A lone tryptophan sits on a helix of the molecular chaperone DnaJ from Pasteurellaceae, with methionines and leucines for neighbors. This greasy patch is the site for a 65-residue minibinder, which meets it with two helices.

The target sequence: MKKLIAVLACALSVSAFGATEKAQREIEEAMSGDYQKLRNVAFAMRDGTFGHDKNPISACALRKVILLIHPDKADVGDYANEYHDCGKLSMQDSMEAWNVALQSIPIILKYKK

The starting binder: VTEEIKARKAFAKKVMKYAEKLILSLLDEDPDGDEEKKEEVLQLYVRIAKLLGADPERFRAQLYQ

In silico complex, binder last:
């Protein structure tokens, strides 16, 4: 648990303290790798809704994770979301989003068992 | 246009370097070689390349060396 939140919290470092307890639980549940939970958290982080702090880097990262670990479930909308959410980022922020995504994947794969 | 292409290629190369380390680490954690798990990890590498807009067949071939 602590490592999962620490990975996202490094990307969310300032905003992790602003997120509600419910939002923190939603992030933990999404790290189980569930397709719909990942989509819900990515949406909430993009806009800072549902008790989440706005974190466009992490939202982009989660869009990449969805496409990478759920290839059979991902649809045209998921690819469009990655394109739009990640396309807003600078090249530096895009590299950070890739770092977050690639760091999250081995953690998610351990819990997904 | 040429400088933009160079920047995109350099970006992709950096990400693929990090992705390669991740993939090799995942394969090394399970050296017994459950072939199904190995294939899943290799397909993850291919999908990373596709998402970057890189040639996935080129990168997949490198891993099989």
């Amino acid at each position: 648990m602590k490592k999962l939140i620490a990975v996202l919290a490094c990307a969310l470092s300032v905003s992790a303290f602003g997120a509600t307890e419910k939002a923190q639980r939603e992030i933990e549940e999404a790290m189980s790798g569930d397709y719909q939970k990942l989509r819900n958290v990515a949406f909430a982080m993009r806009d800072g809704t549902f008790g989440h702090d706005k974190n466009p880097i992490s939202a982009c990262a989660l869009r990449k994770v969805i496409l990478l670990i759920h290839p059979d479930k991902a649809d045209v909308g998921d690819y469009a979301n990655e394109y739009h959410d990640c396309g807003k980022l600078s090249m530096q922020d895009s590299m950070e989003a890739w770092n977050v995504a690639l760091q999250s994947i081995p953690i998610i794969l351990k819990y997904k068992k | 246009v040429t400088e933009e292409i160079k920047a995109r290629k350099a970006f992709a190369k950096k990400v693929m370097k990090y992705a390669e380390k991740l993939i090799l680490s995942l394969l090394d954690e399970d050296p017994d070689g459950d072939e199904e798990k190995k294939e899943e990890v290799l397909q993850l590498y291919v999908r990373i390349a596709k998402l970057l807009g890189a040639d996935p067949e080129r990168f997949r071939a490198q891993l099989y060396q």

Every complex here is a computed model, so structures and binding outcomes are predictions rather than measurements. Each variant is built on the best design so far, called the template, and compared with it.

Problem: The binder's Ala19, on helix 1, just grazes the target's Leu102. Is Ala19Gln predicted to damage binding?

Solution: It is, severely. The variant has no reliable modeled placement on the target. A long, polar side chain probably fits poorly so near the leucine.

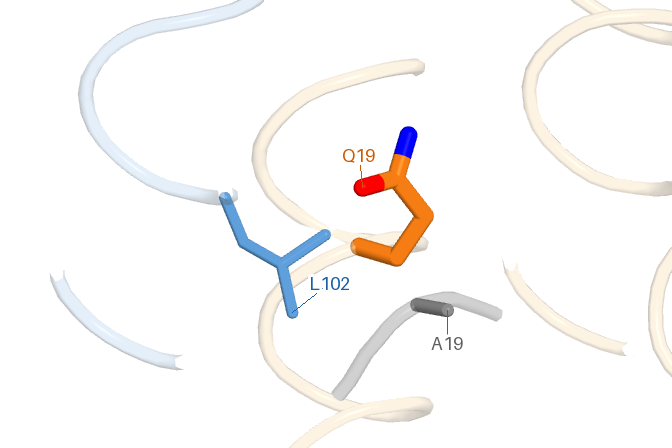
Ala19Gln beside Leu102, with the old side chain in gray, the new one in orange and the target's residue in blue. Here and below, any dashes link polar atoms that lie close in one sampled model; a bond that most other predictions lack is treated as absent in the text.

Problem: Arg47, on binder helix 2, hydrogen-bonds to the backbone of the target's Leu68 and lies against Leu68 and Pro71. Is the Arg47Phe variant predicted to bind more strongly?

Solution: No, it appears to bind far more weakly, and its position on the target is uncertain. Phenylalanine's side chain cannot donate that hydrogen bond, a likely cause.

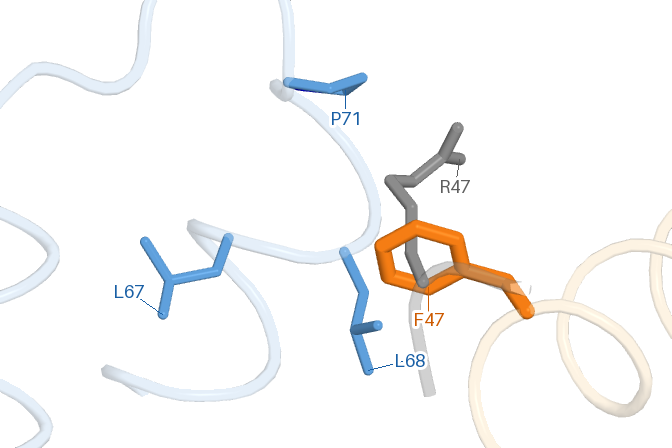
Arg47Phe with the target's Leu67, Leu68 and Pro71.

Problem: Arg8, on binder helix 1, brushes the target's Met91. Is Arg8Thr a predicted improvement or a regression?

Solution: Neither; it performs on par, and the template stays. Threonine makes no lasting target contact, suggesting that the arginine's light touch adds little.

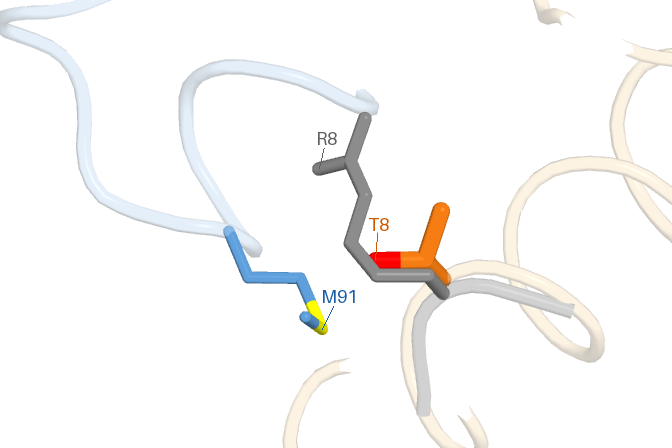
Arg8Thr near the target's Met91.

Problem: Leu51, on binder helix 2, nestles among the target's Lys64, Leu67, Leu68 and Trp98. What is the verdict on Leu51Tyr?

Solution: Detrimental to predicted binding. No dependable bound arrangement emerges. Tyrosine's ring and hydroxyl may be too much for a hollow that accommodates leucine.

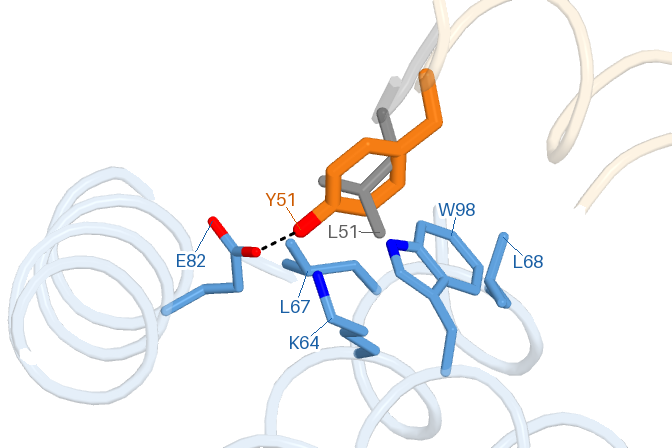
Leu51Tyr among the target's Lys64, Leu67, Leu68, Glu82 and Trp98.

Problem: Val15, on binder helix 1, rests against the target's Met95 and Trp98. Does Val15Ile help, hurt or make no difference?

Solution: It is neutral in the prediction, so valine stays. Isoleucine meets the same two residues, and its extra carbon seems tolerated but unrewarded.

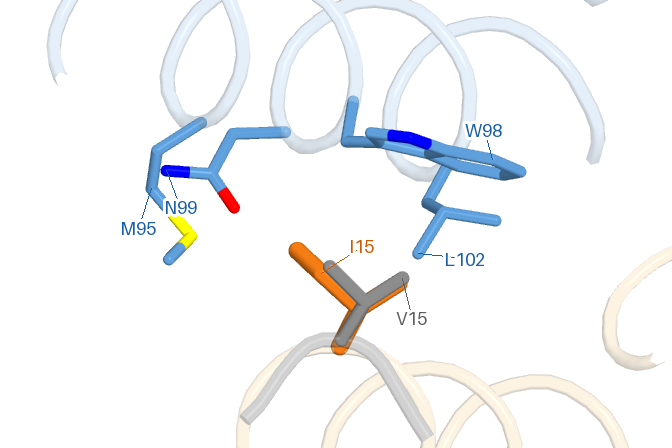
Val15Ile with the target's Met95, Trp98, Asn99 and Leu102.

Problem: Leu52, on binder helix 2, leans on the target's Trp98. Does Leu52Ala damage binding?

Solution: It doesn't; predicted binding improves, and this variant becomes the template. Alanine still reaches Trp98. Perhaps the smaller side chain lets the helix settle more comfortably against the bulky ring.

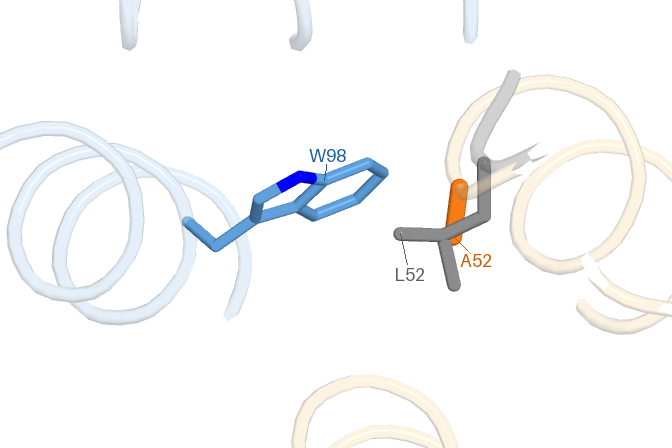
Leu52Ala beside the target's Trp98.

Problem: On binder helix 1, Tyr18 contacts the target's Met95, while Ala19 skims Leu102. Is a variant with both Tyr18Thr and Ala19Gly predicted to bind more strongly?

Solution: No, it appears comparable, and neither substitution is kept. Thr18 sits against Leu102 instead of Met95, and Gly19 remains at the edge of contact. One interaction may replace another, though the two effects cannot be separated.

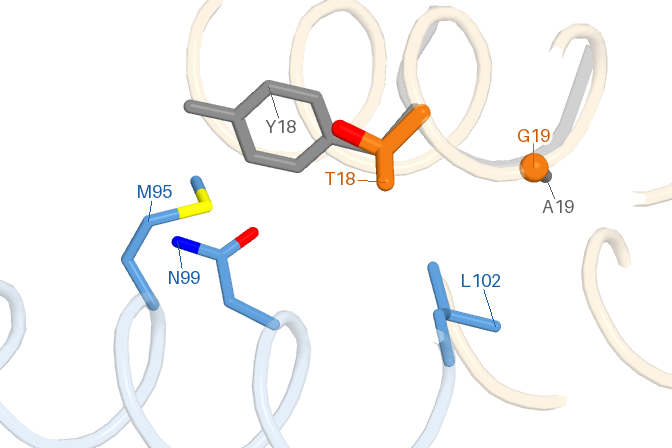
Tyr18Thr and Ala19Gly with the target's Met95, Asn99 and Leu102.

Problem: Val1, in the loop that begins the binder, has no consistent contact with the target. Is Val1Met an improvement or a regression?

Solution: A predicted improvement, and Met1 joins the template. It makes no stable contact either, and the binder's Tyr18 eases away from the target's Met95. The contacts do not explain the gain.

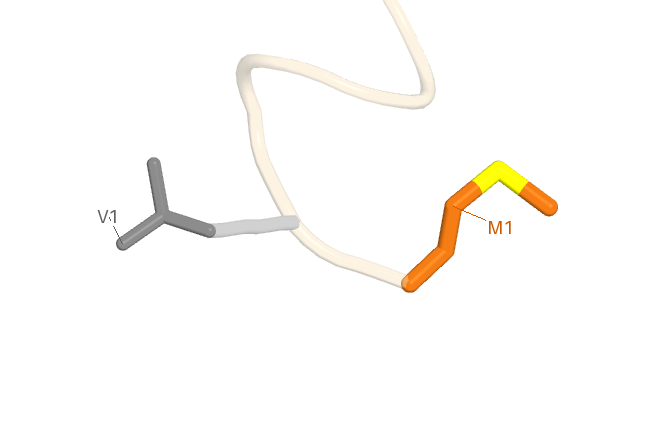
Val1Met, with the old binder overlaid on the new pose and no target residue close enough to draw.

Problem: Asp30 lies in a binder loop and has no regular partner on the target. What is the verdict on Asp30Val?

Solution: Beneficial to modeled binding, so Val30 is carried forward. Valine finds no partner either. The substitution removes a negative charge, but nothing in the contacts accounts for the result.

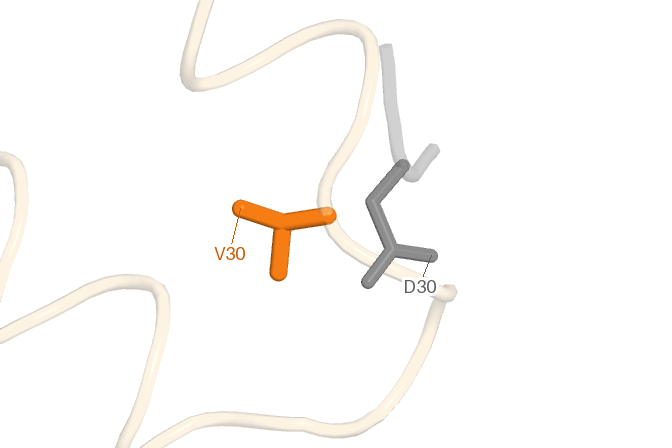
Asp30Val, with no target residue near enough to show.

Problem: The binder's Arg47 still touches the target's Leu68 and Pro71 and hydrogen-bonds to the Leu68 backbone. Is Arg47Lys helpful, harmful or neutral?

Solution: Very harmful to predicted binding. Lysine keeps the Pro71 contact but loses both the hydrogen bond and the packing at Leu68. Positive charge alone seems insufficient; arginine's longer reach and flat guanidinium group probably matter.

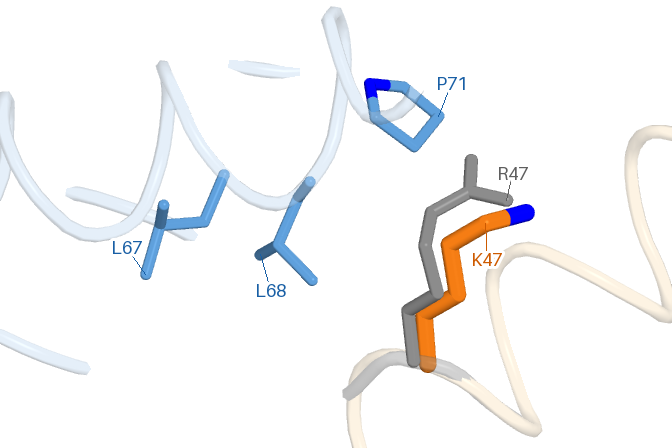
Arg47Lys with the target's Leu67, Leu68 and Pro71.

Problem: Leu44, on binder helix 2, presses against the target's Leu68. Is Leu44Phe expected to damage binding?

Solution: It is; predicted binding suffers. Phenylalanine holds on to Leu68 and also reaches the target's Ile105, so an added contact need not mean a better fit. The rigid ring may sit awkwardly between these branched side chains.

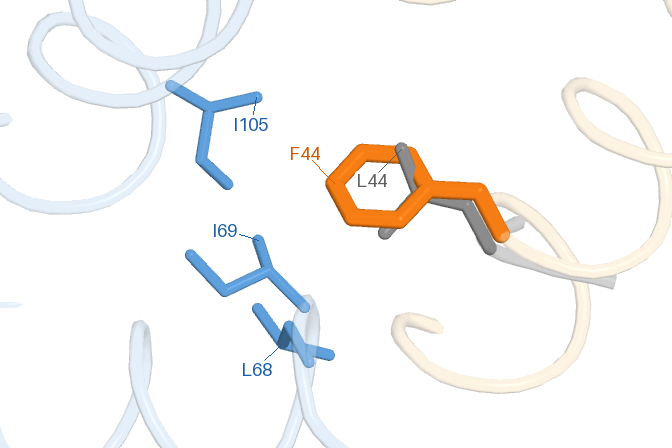
Leu44Phe with the target's Leu68, Ile69 and Ile105.

Problem: The binder's Ala19 remains in glancing contact with the target's Leu102. Is the Ala19Leu variant predicted to bind more strongly?

Solution: No, it appears to bind much more weakly. Despite its size, leucine still only grazes Leu102. Since polar glutamine and nonpolar leucine both fare badly, bulk is the likelier trouble.

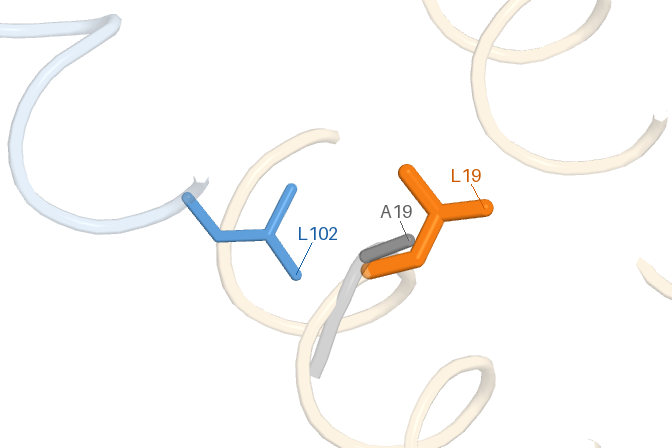
Ala19Leu beside the target's Leu102.

Problem: The binder's Leu44 still rests on the target's Leu68. Is Leu44His an improvement or a regression over the template?

Solution: A regression in computed binding. Histidine leaves Leu68 for the target's Leu109, which loses its contact with the binder's Leu26. The binder's Tyr18 meanwhile picks up the target's Gln103. As with phenylalanine, a ring seems the wrong shape here, and this one is also polar.

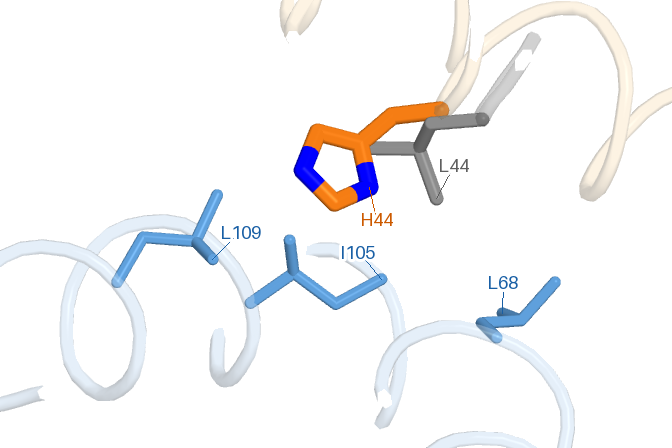
Leu44His with the target's Leu68, Ile105 and Leu109.

Problem: The binder's Val15 is tucked against the target's Met95 and Trp98. What is the verdict on Val15Ser?

Solution: Strongly detrimental in the prediction. Serine loses Met95 and only brushes Trp98 and Leu102. Given that isoleucine is tolerated, this position appears to need enough nonpolar bulk to cover the methionine and tryptophan.

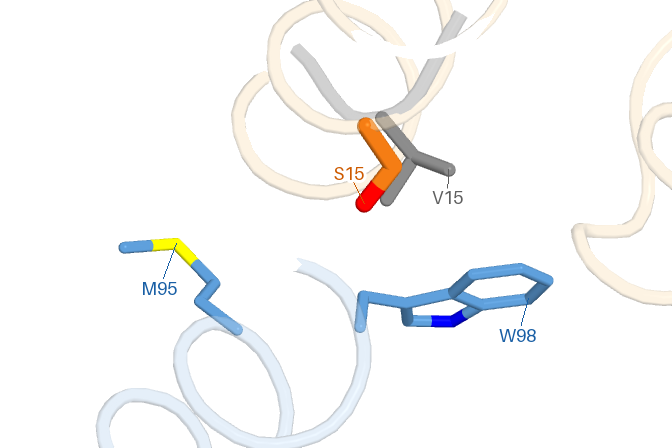
Val15Ser with the target's Met95 and Trp98.

Problem: On binder helix 1, Ile5 makes no persistent target contact, and Tyr18 now only skims the target's Met95 and Leu102. Do Ile5Glu and Tyr18Pro together help, hurt or change nothing?

Solution: They help predicted binding, and both enter the template. Glu5 stays out of the interface, while Pro18 and its neighbor Ala19 both settle against Leu102. Proline often bends or disrupts a helix, and here it may bring this stretch closer to the target. Neither substitution is tested alone, so the credit belongs to the pair.

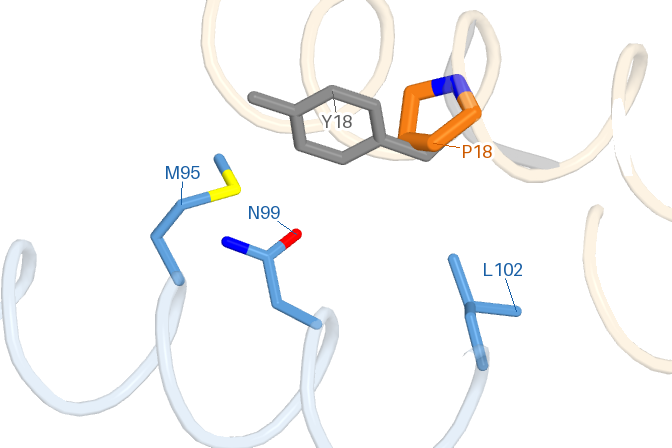
Tyr18Pro with the target's Met95, Asn99 and Leu102.

Problem: The binder's Ala19 now sits against the target's Leu102, and its Leu44 against Leu68. Do Ala19Val and Leu44Ile together damage binding?

Solution: They don't; predicted binding is stable, and the template is unchanged. Val19 keeps Leu102, while Ile44 only lightly meets Leu68 and Leu109. The binder's Leu26 gains the target's Pro106, but its Pro18 loses Leu102 and its Leu22 loses Ile105. These shifts may roughly cancel.

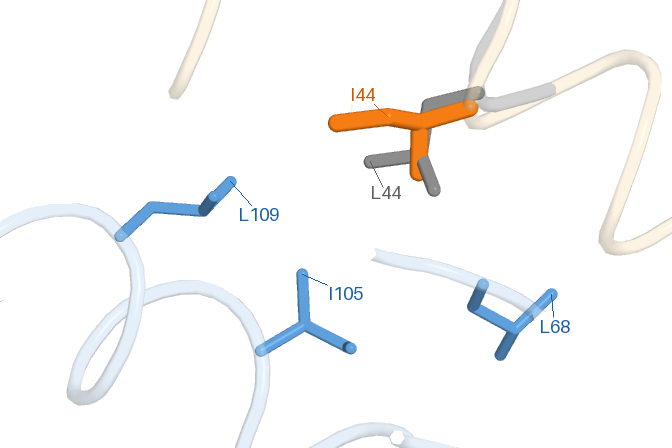
Leu44Ile with the target's Leu68, Ile105 and Leu109.

The best design overall carries Val1Met, Ile5Glu, Tyr18Pro, Asp30Val and Leu52Ala. It ranks far above the start in predicted binding, and its interface is modeled with confidence.

Its sequence: MTEEEKARKAFAKKVMKPAEKLILSLLDEVPDGDEEKKEEVLQLYVRIAKLAGADPERFRAQLYQ

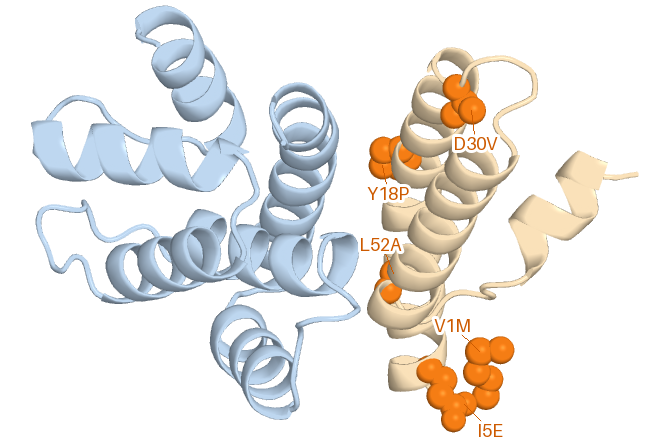
The whole final complex, with the target in pale blue, the binder in pale orange and the side chains that differ from the start as orange spheres.

The predictions favor a binder that surrounds the target's Trp98 with nonpolar side chains of suitable size. On binder helix 1, Phe11 spans the target's Met91, Ser94, Met95 and Trp98, Lys14 adds to the cover on Met95, and position 15 does well with valine or isoleucine. On helix 2, Ile48 and Leu51 bridge the target's Leu68 and Trp98, while alanine is preferred to leucine at 52. Farther along the site, the binder's Pro18 and Ala19 meet Leu102, and its Leu22 and Leu26 cover Ile105, Pro106 and Leu109. Binder positions 11, 14, 22, 26 and 48 are never varied, so their roles rest on modeled contacts alone.

Around the target's Leu68, the predictions favor an aliphatic side chain at binder position 44 and arginine at 47, with its hydrogen bond to the target backbone. They disfavor rings at 44 and 51, a small polar residue at 15, anything as long as leucine or glutamine at 19, and giving up Arg47, even for lysine.